The surface we are looking at is a patch of beta strands, edged by loops, on Hfq, an RNA-binding protein from Aquifex aeolicus. It mixes hydrophobic, polar and charged side chains, and our binder, an antibody Fv, covers it with loops from both chains.

Here is the target: MPYKLQESFLNTARKKRVKVSVYLVNGVRLQGRIRSFDLFTILLEDGKQQTLVYKHAITTIVPHERLEIEFEEAGVPGQG

And here is the starting design: VH: EVQLVQSGAEVKKPGASVKVSCKASGYTFTDYYMHWVRQAPGQGLEWIGYIFPKIGYTTYRRKFQGRVTMTADTSTSTVYMELSSLRSEDTAVYYCARESDIPSSQALEYWGQGTLVTVSS VL: DVQVTQSPSSLSASVGDRVTITCRSSQSVINPFGSLGLSWYLHKPGKAPQLLIYEASKRASGVPDRFSGSGSGTDFTLTISSLQPEDFATYYCQQALVFPSTFGQGTKVEIK

The predicted pose of the binder on its target:
Amino acid sequence: MPYKLQESFLNTARKKRVKVSVYLVNGVRLQGRIRSFDLFTILLEDGKQQTLVYKHAITTIVPHERLEIEFEEAGVPGQG
Amino acid sequence: EVQLVQSGAEVKKPGASVKVSCKASGYTFTDYYMHWVRQAPGQGLEWIGYIFPKIGYTTYRRKFQGRVTMTADTSTSTVYMELSSLRSEDTAVYYCARESDIPSSQALEYWGQGTLVTVSS
Amino acid sequence: DVQVTQSPSSLSASVGDRVTITCRSSQSVINPFGSLGLSWYLHKPGKAPQLLIYEASKRASGVPDRFSGSGSGTDFTLTISSLQPEDFATYYCQQALVFPSTFGQGTKVEIK
Repeated sequence: MPYKLQESFLNTARKKRVKVSVYLVNGVRLQGRIRSFDLFTILLEDGKQQTLVYKHAITTIVPHERLEIEFEEAGVPGQG
Repeated sequence: EVQLVQSGAEVKKPGASVKVSCKASGYTFTDYYMHWVRQAPGQGLEWIGYIFPKIGYTTYRRKFQGRVTMTADTSTSTVYMELSSLRSEDTAVYYCARESDIPSSQALEYWGQGTLVTVSS
Repeated sequence: DVQVTQSPSSLSASVGDRVTITCRSSQSVINPFGSLGLSWYLHKPGKAPQLLIYEASKRASGVPDRFSGSGSGTDFTLTISSLQPEDFATYYCQQALVFPSTFGQGTKVEIK
């Protein structure tokens, strides 16, 4: 049930410092590492260059290596 | 030293397929986009698409979508471009070209020697 | 698609001449990091193309300083300050910011 898939993907890529390609709706490709993100934006760094990318402008994020995404699992305390 | 060495010239009939290879050396093969560009006789350069070898991610110009397939073999540091359903207008020299490592630049820094593909009856 | 138009289509020049080639993009090629997605290439028949200029104005490694690029947004210029015998070739600009990447139609520089 990956209702938090976007957040898990972005956080895994950020934590593991994976280089990504970010494709925008206007056909632009950006490259860099995800420094931070919030609900609406992603801070992308490439060397000394930074840009704040609005998520609504993004079509695809392609990690440059396979991500092993960790999802938070719901626990069932005290079962039976 | 970065080198891109392509397979030899090919002569094909209309309707056939061709697969051109591009063997890379002198750099970390999987870290760079590899592009394909062609030049038909008397024409300028035409961009076809690219592949990111580490994960096999490809993007093709719309006019080639459905006829071109790019693949990479990381064990031999070789990229392949296959073009199917060949027509006479596909006669061209085909180049592989590696993207630069300059941040945010998509310049094509290193080029293969070219592969002539001739499509004739 | 972004149209990239070169001018002139061909020119004749002598060794030592100053040569200027222009490239016009149908839309801006400034990327969100603030750099320009425009490159210039030299191409001779039977040879691989050679990168001359990237980011509109920066010379690639090993390119002589007689080659310079300038421009902004949509209008770009390649200048060869003193043409040499090895510079007779076809020159291409390329925008590589917006998918799909596109080349100008080329400018052939011929010996007068």

All the structures and binding effects we discuss are computed predictions, and none has been measured at the bench. Binder residues carry H: for the heavy chain or L: for the light chain, while target residues have no prefix. Numbering runs sequentially along each chain. Each step modifies the running best, initially the starting design, and is judged against it.

## Step 1: H:104, L:33, L:36

We begin with H:Ser104 to Pro, L:Phe33 to Leu and L:Leu36 to Ser, and get a large predicted loss. Beforehand, H:Ser104 in CDR-H3 hydrogen-bonds to Asp46 through backbone and side chain, while L:Phe33 in CDR-L1 lies against Leu30, Leu44, Asp46, Gln49, Gln50 and Thr51. L:Leu36 has no consistent partner. The variant cannot be placed reliably, but proline's lack of hydrogen-bond donors and the missing ring are both suspects.

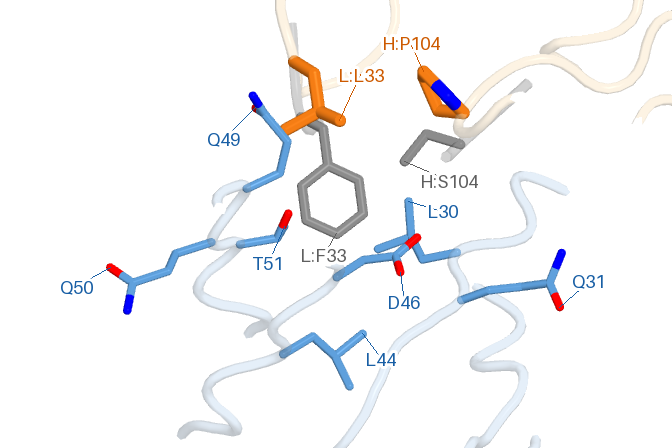
L:Phe33 to Leu and H:Ser104 to Pro, with old side chains gray, new ones orange, and target residues such as Leu30 and Asp46 blue. Throughout, dashed lines are the polar contacts of just the one model drawn; the text goes by what most predictions agree on, which may be fewer bonds.

## Step 2: H:99, L:33

H:Glu99 to Gln with L:Phe33 to Ser is predicted to destabilize the complex severely. H:Glu99, in CDR-H3, forms a salt bridge with Arg29 that neutral glutamine cannot make, and serine is too small to cover phenylalanine's patch. We can only infer these causes, since no dependable bound structure emerges.

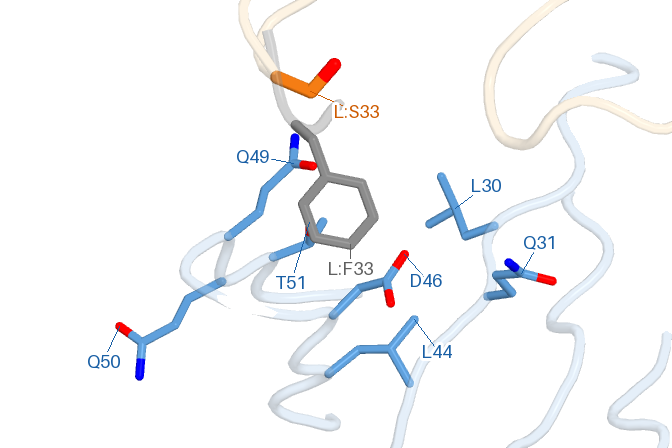
L:Phe33 to Ser, beside Leu30, Leu44 and Gln49.

## Step 3: H:103, H:104, L:32

Next come H:Pro103 to Asn, H:Ser104 to Asn and L:Pro32 to Lys: a large predicted loss. H:Pro103 only grazes Asp46 and Gln49, H:Ser104 bonds to Asp46, and L:Pro32 rests on Leu30. The new arrangement is uncertain, but removing the prolines may loosen both loops, and lysine brings charge to a hydrophobic spot.

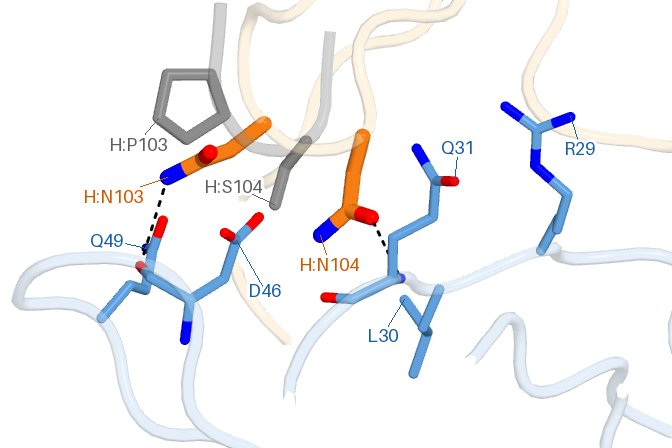
H:Ser104 to Asn and H:Pro103 to Asn, near Gln31, Asp46 and Gln49.

## Step 4: H:33, L:97

H:Tyr33 to Trp with L:Leu97 to Met gives a predicted gain and becomes the running best. In CDR-H1, tryptophan stays against Arg29 and exchanges tyrosine's hydrogen bonds to Ser21 and Tyr23 for one to Gln31. In CDR-L3, methionine sits on Val28 as leucine does. H:Ile55 also reaches His64. The broader ring may suit arginine's flat charged group, though either substitution could be responsible.

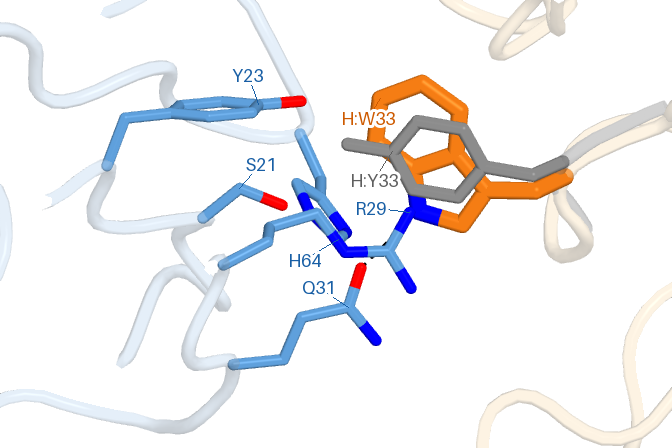
H:Tyr33 to Trp, among Ser21, Tyr23, Arg29 and Gln31.

## Step 5: H:104, L:97

Now H:Ser104 to Thr and L:Met97 to Ser are predicted to destabilize the complex. In the running best, H:Ser104 hydrogen-bonds to Asp46 and Gln49; threonine merely brushes them, perhaps because its extra methyl group fits awkwardly. L:Ser97, short and polar, gives up most of the contact with Val28. Farther away, CDR-H2 loses packing against Tyr23, Arg29 and His64.

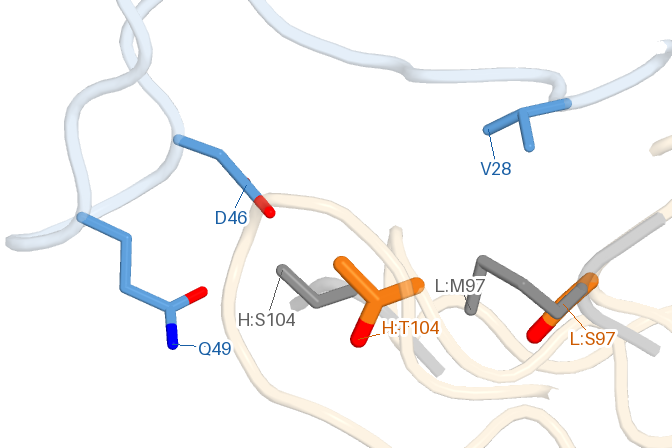
L:Met97 to Ser and H:Ser104 to Thr, with Val28, Asp46 and Gln49.

## Step 6: H:50, H:52, L:33

Combining H:Tyr50 to Trp, H:Phe52 to Ser and L:Phe33 to His brings a large predicted loss. In CDR-H2, H:Tyr50 hydrogen-bonds to Tyr23 and leans on Arg29, while H:Phe52 meets His64. These substitutions remove a hydroxyl, delete a ring and put a more polar ring beside Leu30. Any might hurt, and we have no trustworthy structure to distinguish them.

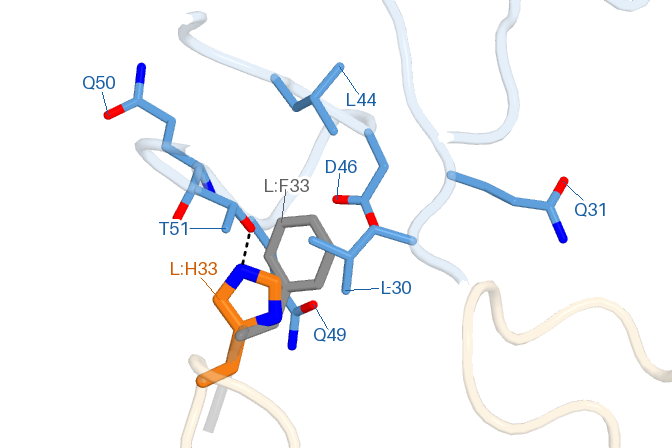
L:Phe33 to His, facing Leu30, Asp46 and Thr51.

## Step 7: H:54, H:57

H:Lys54 to Ser and H:Tyr57 to Ile, both in CDR-H2, are predicted to destabilize the complex greatly. The lysine lies along Glu65, and the tyrosine covers Tyr23 and Val62. Shorter side chains may fail to reach these partners, although the variant's placement is too uncertain to tell.

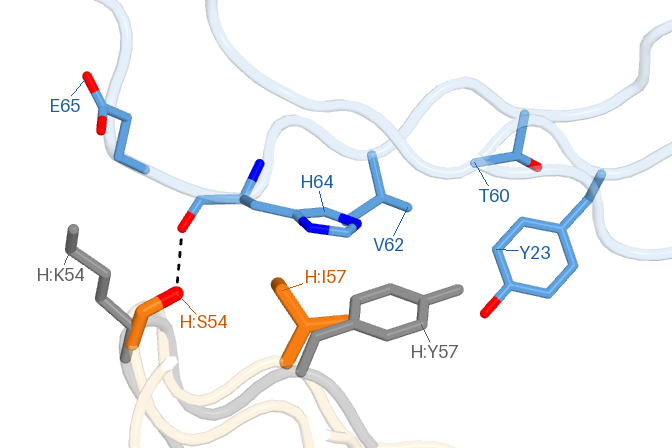
H:Tyr57 to Ile and H:Lys54 to Ser, near Tyr23, Val62 and Glu65.

## Step 8: H:33, H:103, H:104

Together, H:Trp33 to Phe, H:Pro103 to Thr and H:Ser104 to Asn are predicted to stabilize the complex, and we carry all three forward. Phenylalanine drops the bond to Gln31 but keeps Arg29 and adds His64. Where proline rests on Asp46, threonine meets Lys19 and Gln31, bonding to the latter through its own backbone. Asparagine gives up serine's bond to Gln49 and links the Gln31 backbone with Asp46, a job well suited to an amide.

New hydrogen bonds also join H:Glu99 to Gln31 and the L:Pro32 backbone to Thr51. Remember that the same asparagine is part of the loss in step 3, so its value may depend on its neighbours.

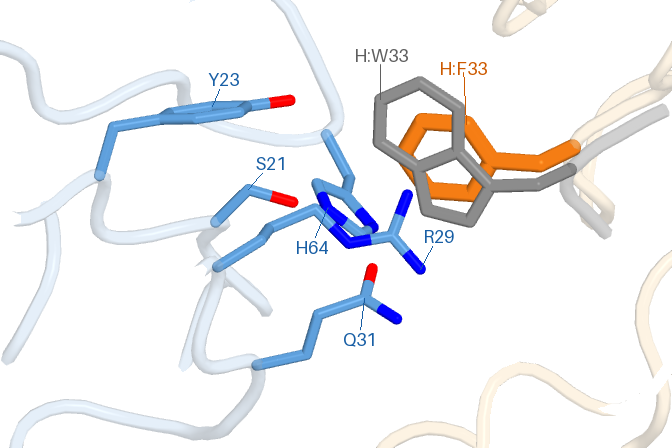
H:Trp33 to Phe, with Arg29, Gln31 and His64.

## Step 9: H:54, H:57

With H:Lys54 to Leu and H:Tyr57 to Ile, we see a predicted loss. Leucine contacts His64 in place of Glu65, and isoleucine hardly reaches Tyr23 and Val62. H:Ile55 also comes away from His64 and Glu65. Both variants with H:Ile57 fare badly, which suggests that this position needs a ring's reach, though H:54 changes each time too.

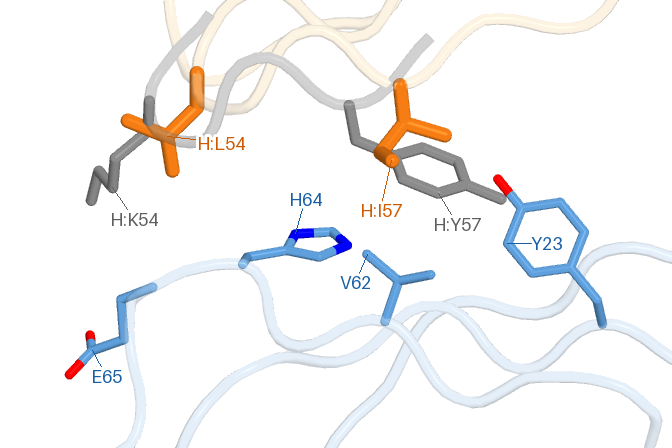
H:Tyr57 to Ile and H:Lys54 to Leu, beside Tyr23, Val62, His64 and Glu65.

## Step 10: H:33, H:104, H:106

H:Phe33 to Tyr, H:Asn104 to Pro and H:Gln106 to Arg produce a large predicted loss. H:Gln106, in CDR-H3, hydrogen-bonds to both backbone and side chain of Arg29, so arginine here risks charge repulsion. Proline cannot reproduce asparagine's bridge between Gln31 and Asp46. Tyrosine seems less suspect, since it lies on Arg29 in the starting design, but no reliable complex is available to check this.

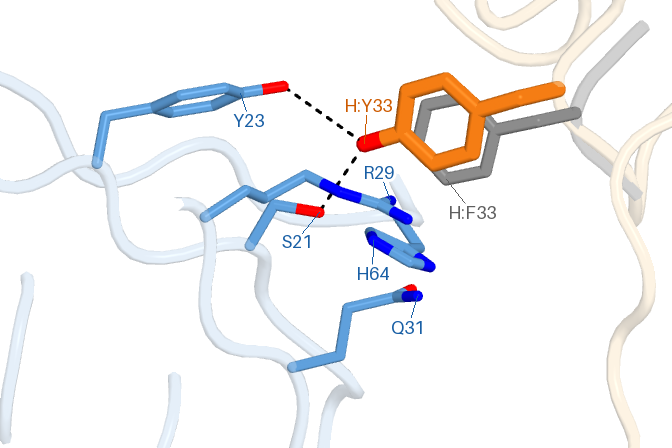
H:Phe33 to Tyr, near Tyr23, Arg29 and His64.

## Step 11: H:54, L:32

The pair H:Lys54 to Arg and L:Pro32 to Trp is predicted to destabilize the complex sharply. Arginine keeps Glu65 and adds a bond to the His64 backbone. Tryptophan spreads over Leu24, Val28 and Leu30 but abandons proline's packing and backbone bond with Thr51. H:Glu99 loses its bond to Gran­ular contact Gln31 as well. The bulky ring may gain hydrophobic contact at the price of shifting the wider interface.

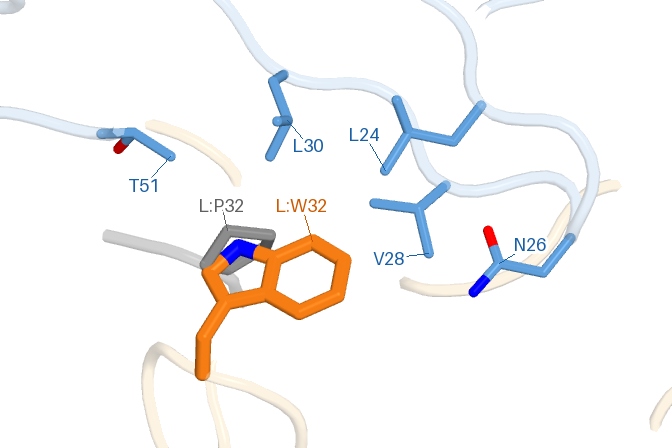
L:Pro32 to Trp, among Leu24, Val28, Leu30 and Thr51.

## Step 12: H:104, L:32, L:99

Here we take H:Asn104 to His, L:Pro32 to Met and L:Phe99 to Ser, for a large predicted loss. Histidine bonds to Asp46 and Gln49 but lets go of Gln31. Methionine leaves Leu30 and only skims Thr51 and Leu52. In CDR-L3, L:Ser99 retains the backbone-to-backbone bond with Gly27, so the other two substitutions look the likelier causes.

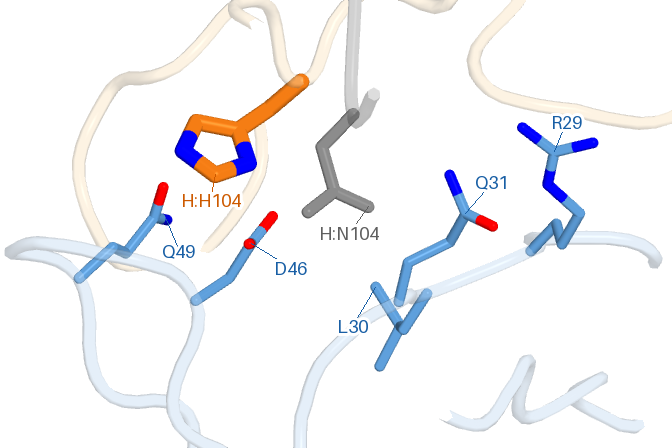
H:Asn104 to His, with Gln31, Asp46 and Gln49.

## Step 13: L:35, L:97, L:99

L:Ser35 to Thr, L:Met97 to Leu and L:Phe99 to Glu yield a predicted gain, making this the running best. Threonine, like serine, scarcely meets Gln49, and leucine keeps the contact with Val28. Glutamate preserves the backbone bond to Gly27 and adds a salt bridge to Arg29, which now has an acidic partner from each chain. That pairing is a plausible explanation, but it is not tested alone, and L:Asn31 also settles onto Leu30.

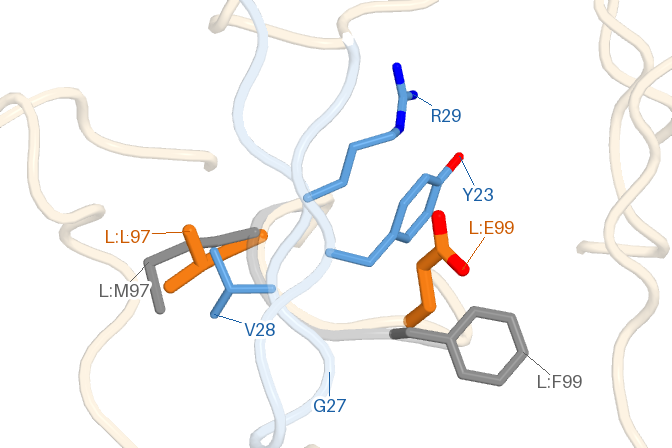
L:Phe99 to Glu and L:Met97 to Leu, beside Gly27, Val28 and Arg29.

## Step 14: H:31, L:36, L:38

H:Asp31 to Ser, L:Leu36 to Ser and L:Leu38 to Phe leave predicted binding about unchanged, so we keep the running best. None of these CDR-H1 and CDR-L1 positions consistently touches Hfq, before or after. Packing of H:Gln106 against Arg29 and L:Asn31 against Leu30 disappears without evident cost.

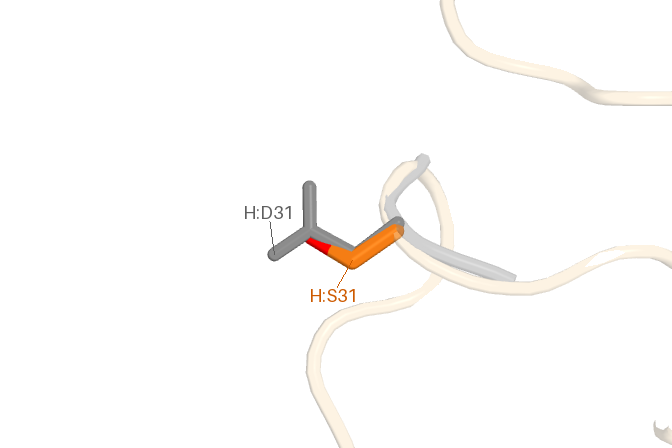
H:Asp31 to Ser, with no target residue near enough to draw.

## Step 15: H:57, L:33

Changing H:Tyr57 to Phe and L:Phe33 to Val is predicted to destabilize the complex. H:Phe57 still covers Tyr23 and Val62 without the hydroxyl. Valine, however, keeps only Gln49 and Thr51 from the light-chain ring's broad patch and loses a backbone bond to Gln49. H:Tyr50 also parts from Arg29. The contacts point toward valine being too small.

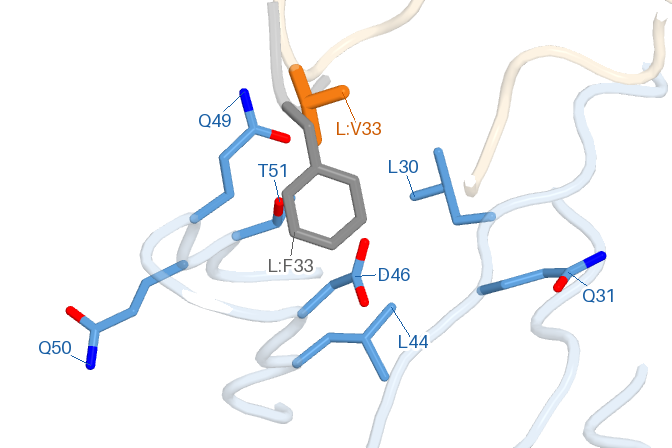
L:Phe33 to Val, facing Leu30, Leu44, Gln49 and Thr51.

## Step 16: H:103, H:106

H:Thr103 to His with H:Gln106 to Tyr is predicted to be roughly neutral, and neither is kept. Threonine by now hydrogen-bonds to Asp46 as well; histidine maintains that link while giving up Lys19 and Gln31. Tyrosine loses glutamine's bond to the Arg29 side chain but still lies against it and bonds to its backbone. These retained contacts may be enough.

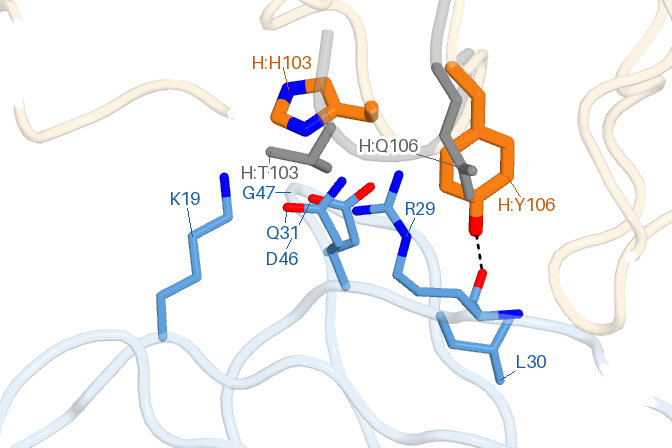
H:Thr103 to His and H:Gln106 to Tyr, near Lys19, Arg29, Gln31 and Asp46.

## Step 17: H:52, L:31, L:99

From H:Phe52 to Leu, L:Asn31 to Tyr and L:Glu99 to His comes a predicted loss. Leucine stays on His64, and tyrosine extends from Leu30 to Val28. Histidine holds Gly27 and touches Arg29, but the salt bridge is gone, as is H:Tyr50's hold on that arginine. A new salt bridge between H:Lys54 and Glu65 apparently cannot compensate.

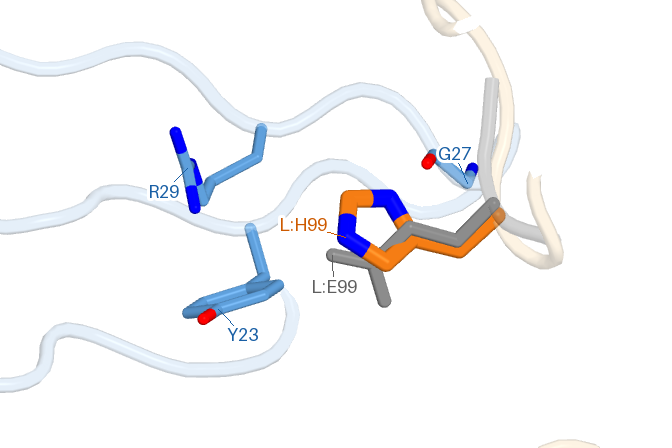
L:Glu99 to His, with Tyr23, Gly27 and Arg29.

## Step 18: H:50, H:104, L:97

H:Tyr50 to Trp, H:Asn104 to Val and L:Leu97 to Thr are predicted to destabilize the complex heavily. Tryptophan loses tyrosine's hydrogen bonds to Tyr23 and Arg29 and makes only glancing contact. Valine touches Asp46, but its nonpolar side chain cannot bond to it or to Gln31. Threonine stays on Val28, so the missing polar links seem the better explanation.

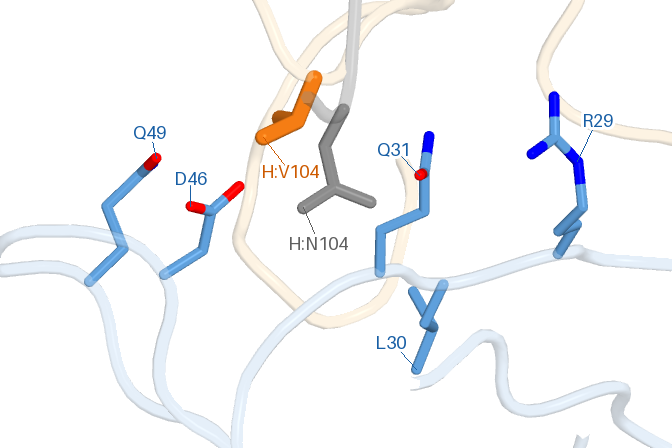
H:Asn104 to Val, beside Gln31 and Asp46.

## Step 19: H:31, H:103, L:33

For H:Asp31 to Ser, H:Thr103 to Arg and L:Phe33 to Leu, the result is a large predicted loss. H:31 still has no regular partner. Arginine forms a salt bridge with Asp46 but surrenders Lys19 and Gln31, which H:Ile102 picks up. Leucine retains only Gln49 from the ring's patch, and H:Tyr50 disengages from Arg29. The added charge pair seems unable to offset these losses.

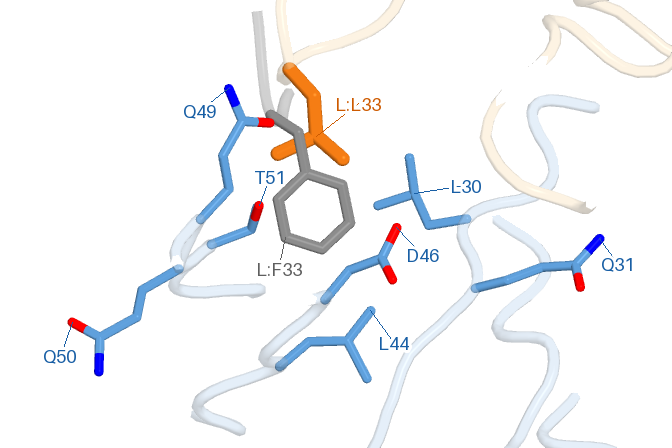
L:Phe33 to Leu, among Leu30, Leu44, Gln49 and Thr51.

## What this surface asks for

Our overall best is the design from step 13, a large predicted gain over the start. Its net substitutions are H:Tyr33 to Phe, H:Pro103 to Thr, H:Ser104 to Asn, L:Ser35 to Thr and L:Phe99 to Glu.

Here is its sequence: VH: EVQLVQSGAEVKKPGASVKVSCKASGYTFTDYFMHWVRQAPGQGLEWIGYIFPKIGYTTYRRKFQGRVTMTADTSTSTVYMELSSLRSEDTAVYYCARESDITNSQALEYWGQGTLVTVSS VL: DVQVTQSPSSLSASVGDRVTITCRSSQSVINPFGTLGLSWYLHKPGKAPQLLIYEASKRASGVPDRFSGSGSGTDFTLTISSLQPEDFATYYCQQALVEPSTFGQGTKVEIK

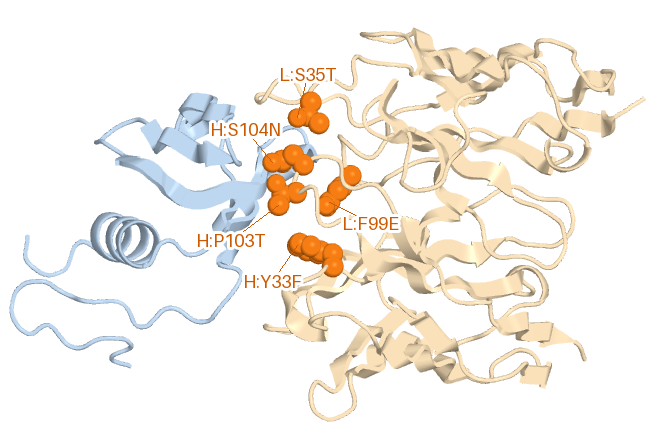
The whole final complex, with Hfq pale blue, the binder pale orange, and side chains that differ from the start as orange spheres.

Because substitutions always come in groups here, our lessons about single positions are inferences. The predictions favor surrounding Arg29 with acids at H:99 and L:99, an aromatic ring at H:33, tyrosine at H:50, and a hydrogen-bonding residue such as glutamine or tyrosine at H:106. Next door, they favor polar side chains that engage Gln31 and Asp46: asparagine at H:104, alongside threonine or perhaps histidine at H:103.

Around that polar centre, they favor close packing. That means phenylalanine at L:33 across the patch formed by Leu30, Leu44 and their neighbours, proline at L:32 against Leu30 and Thr51, leucine or methionine at L:97 on Val28, and a ring at H:57 over Tyr23 and Val62.

They argue against shrinking L:Phe33, replacing L:Pro32, enlarging H:Tyr50 to tryptophan, putting proline or valine at H:104, and removing negative or adding positive charge beside Arg29. On this surface, a new contact is not expected to help if it costs the binder these anchors.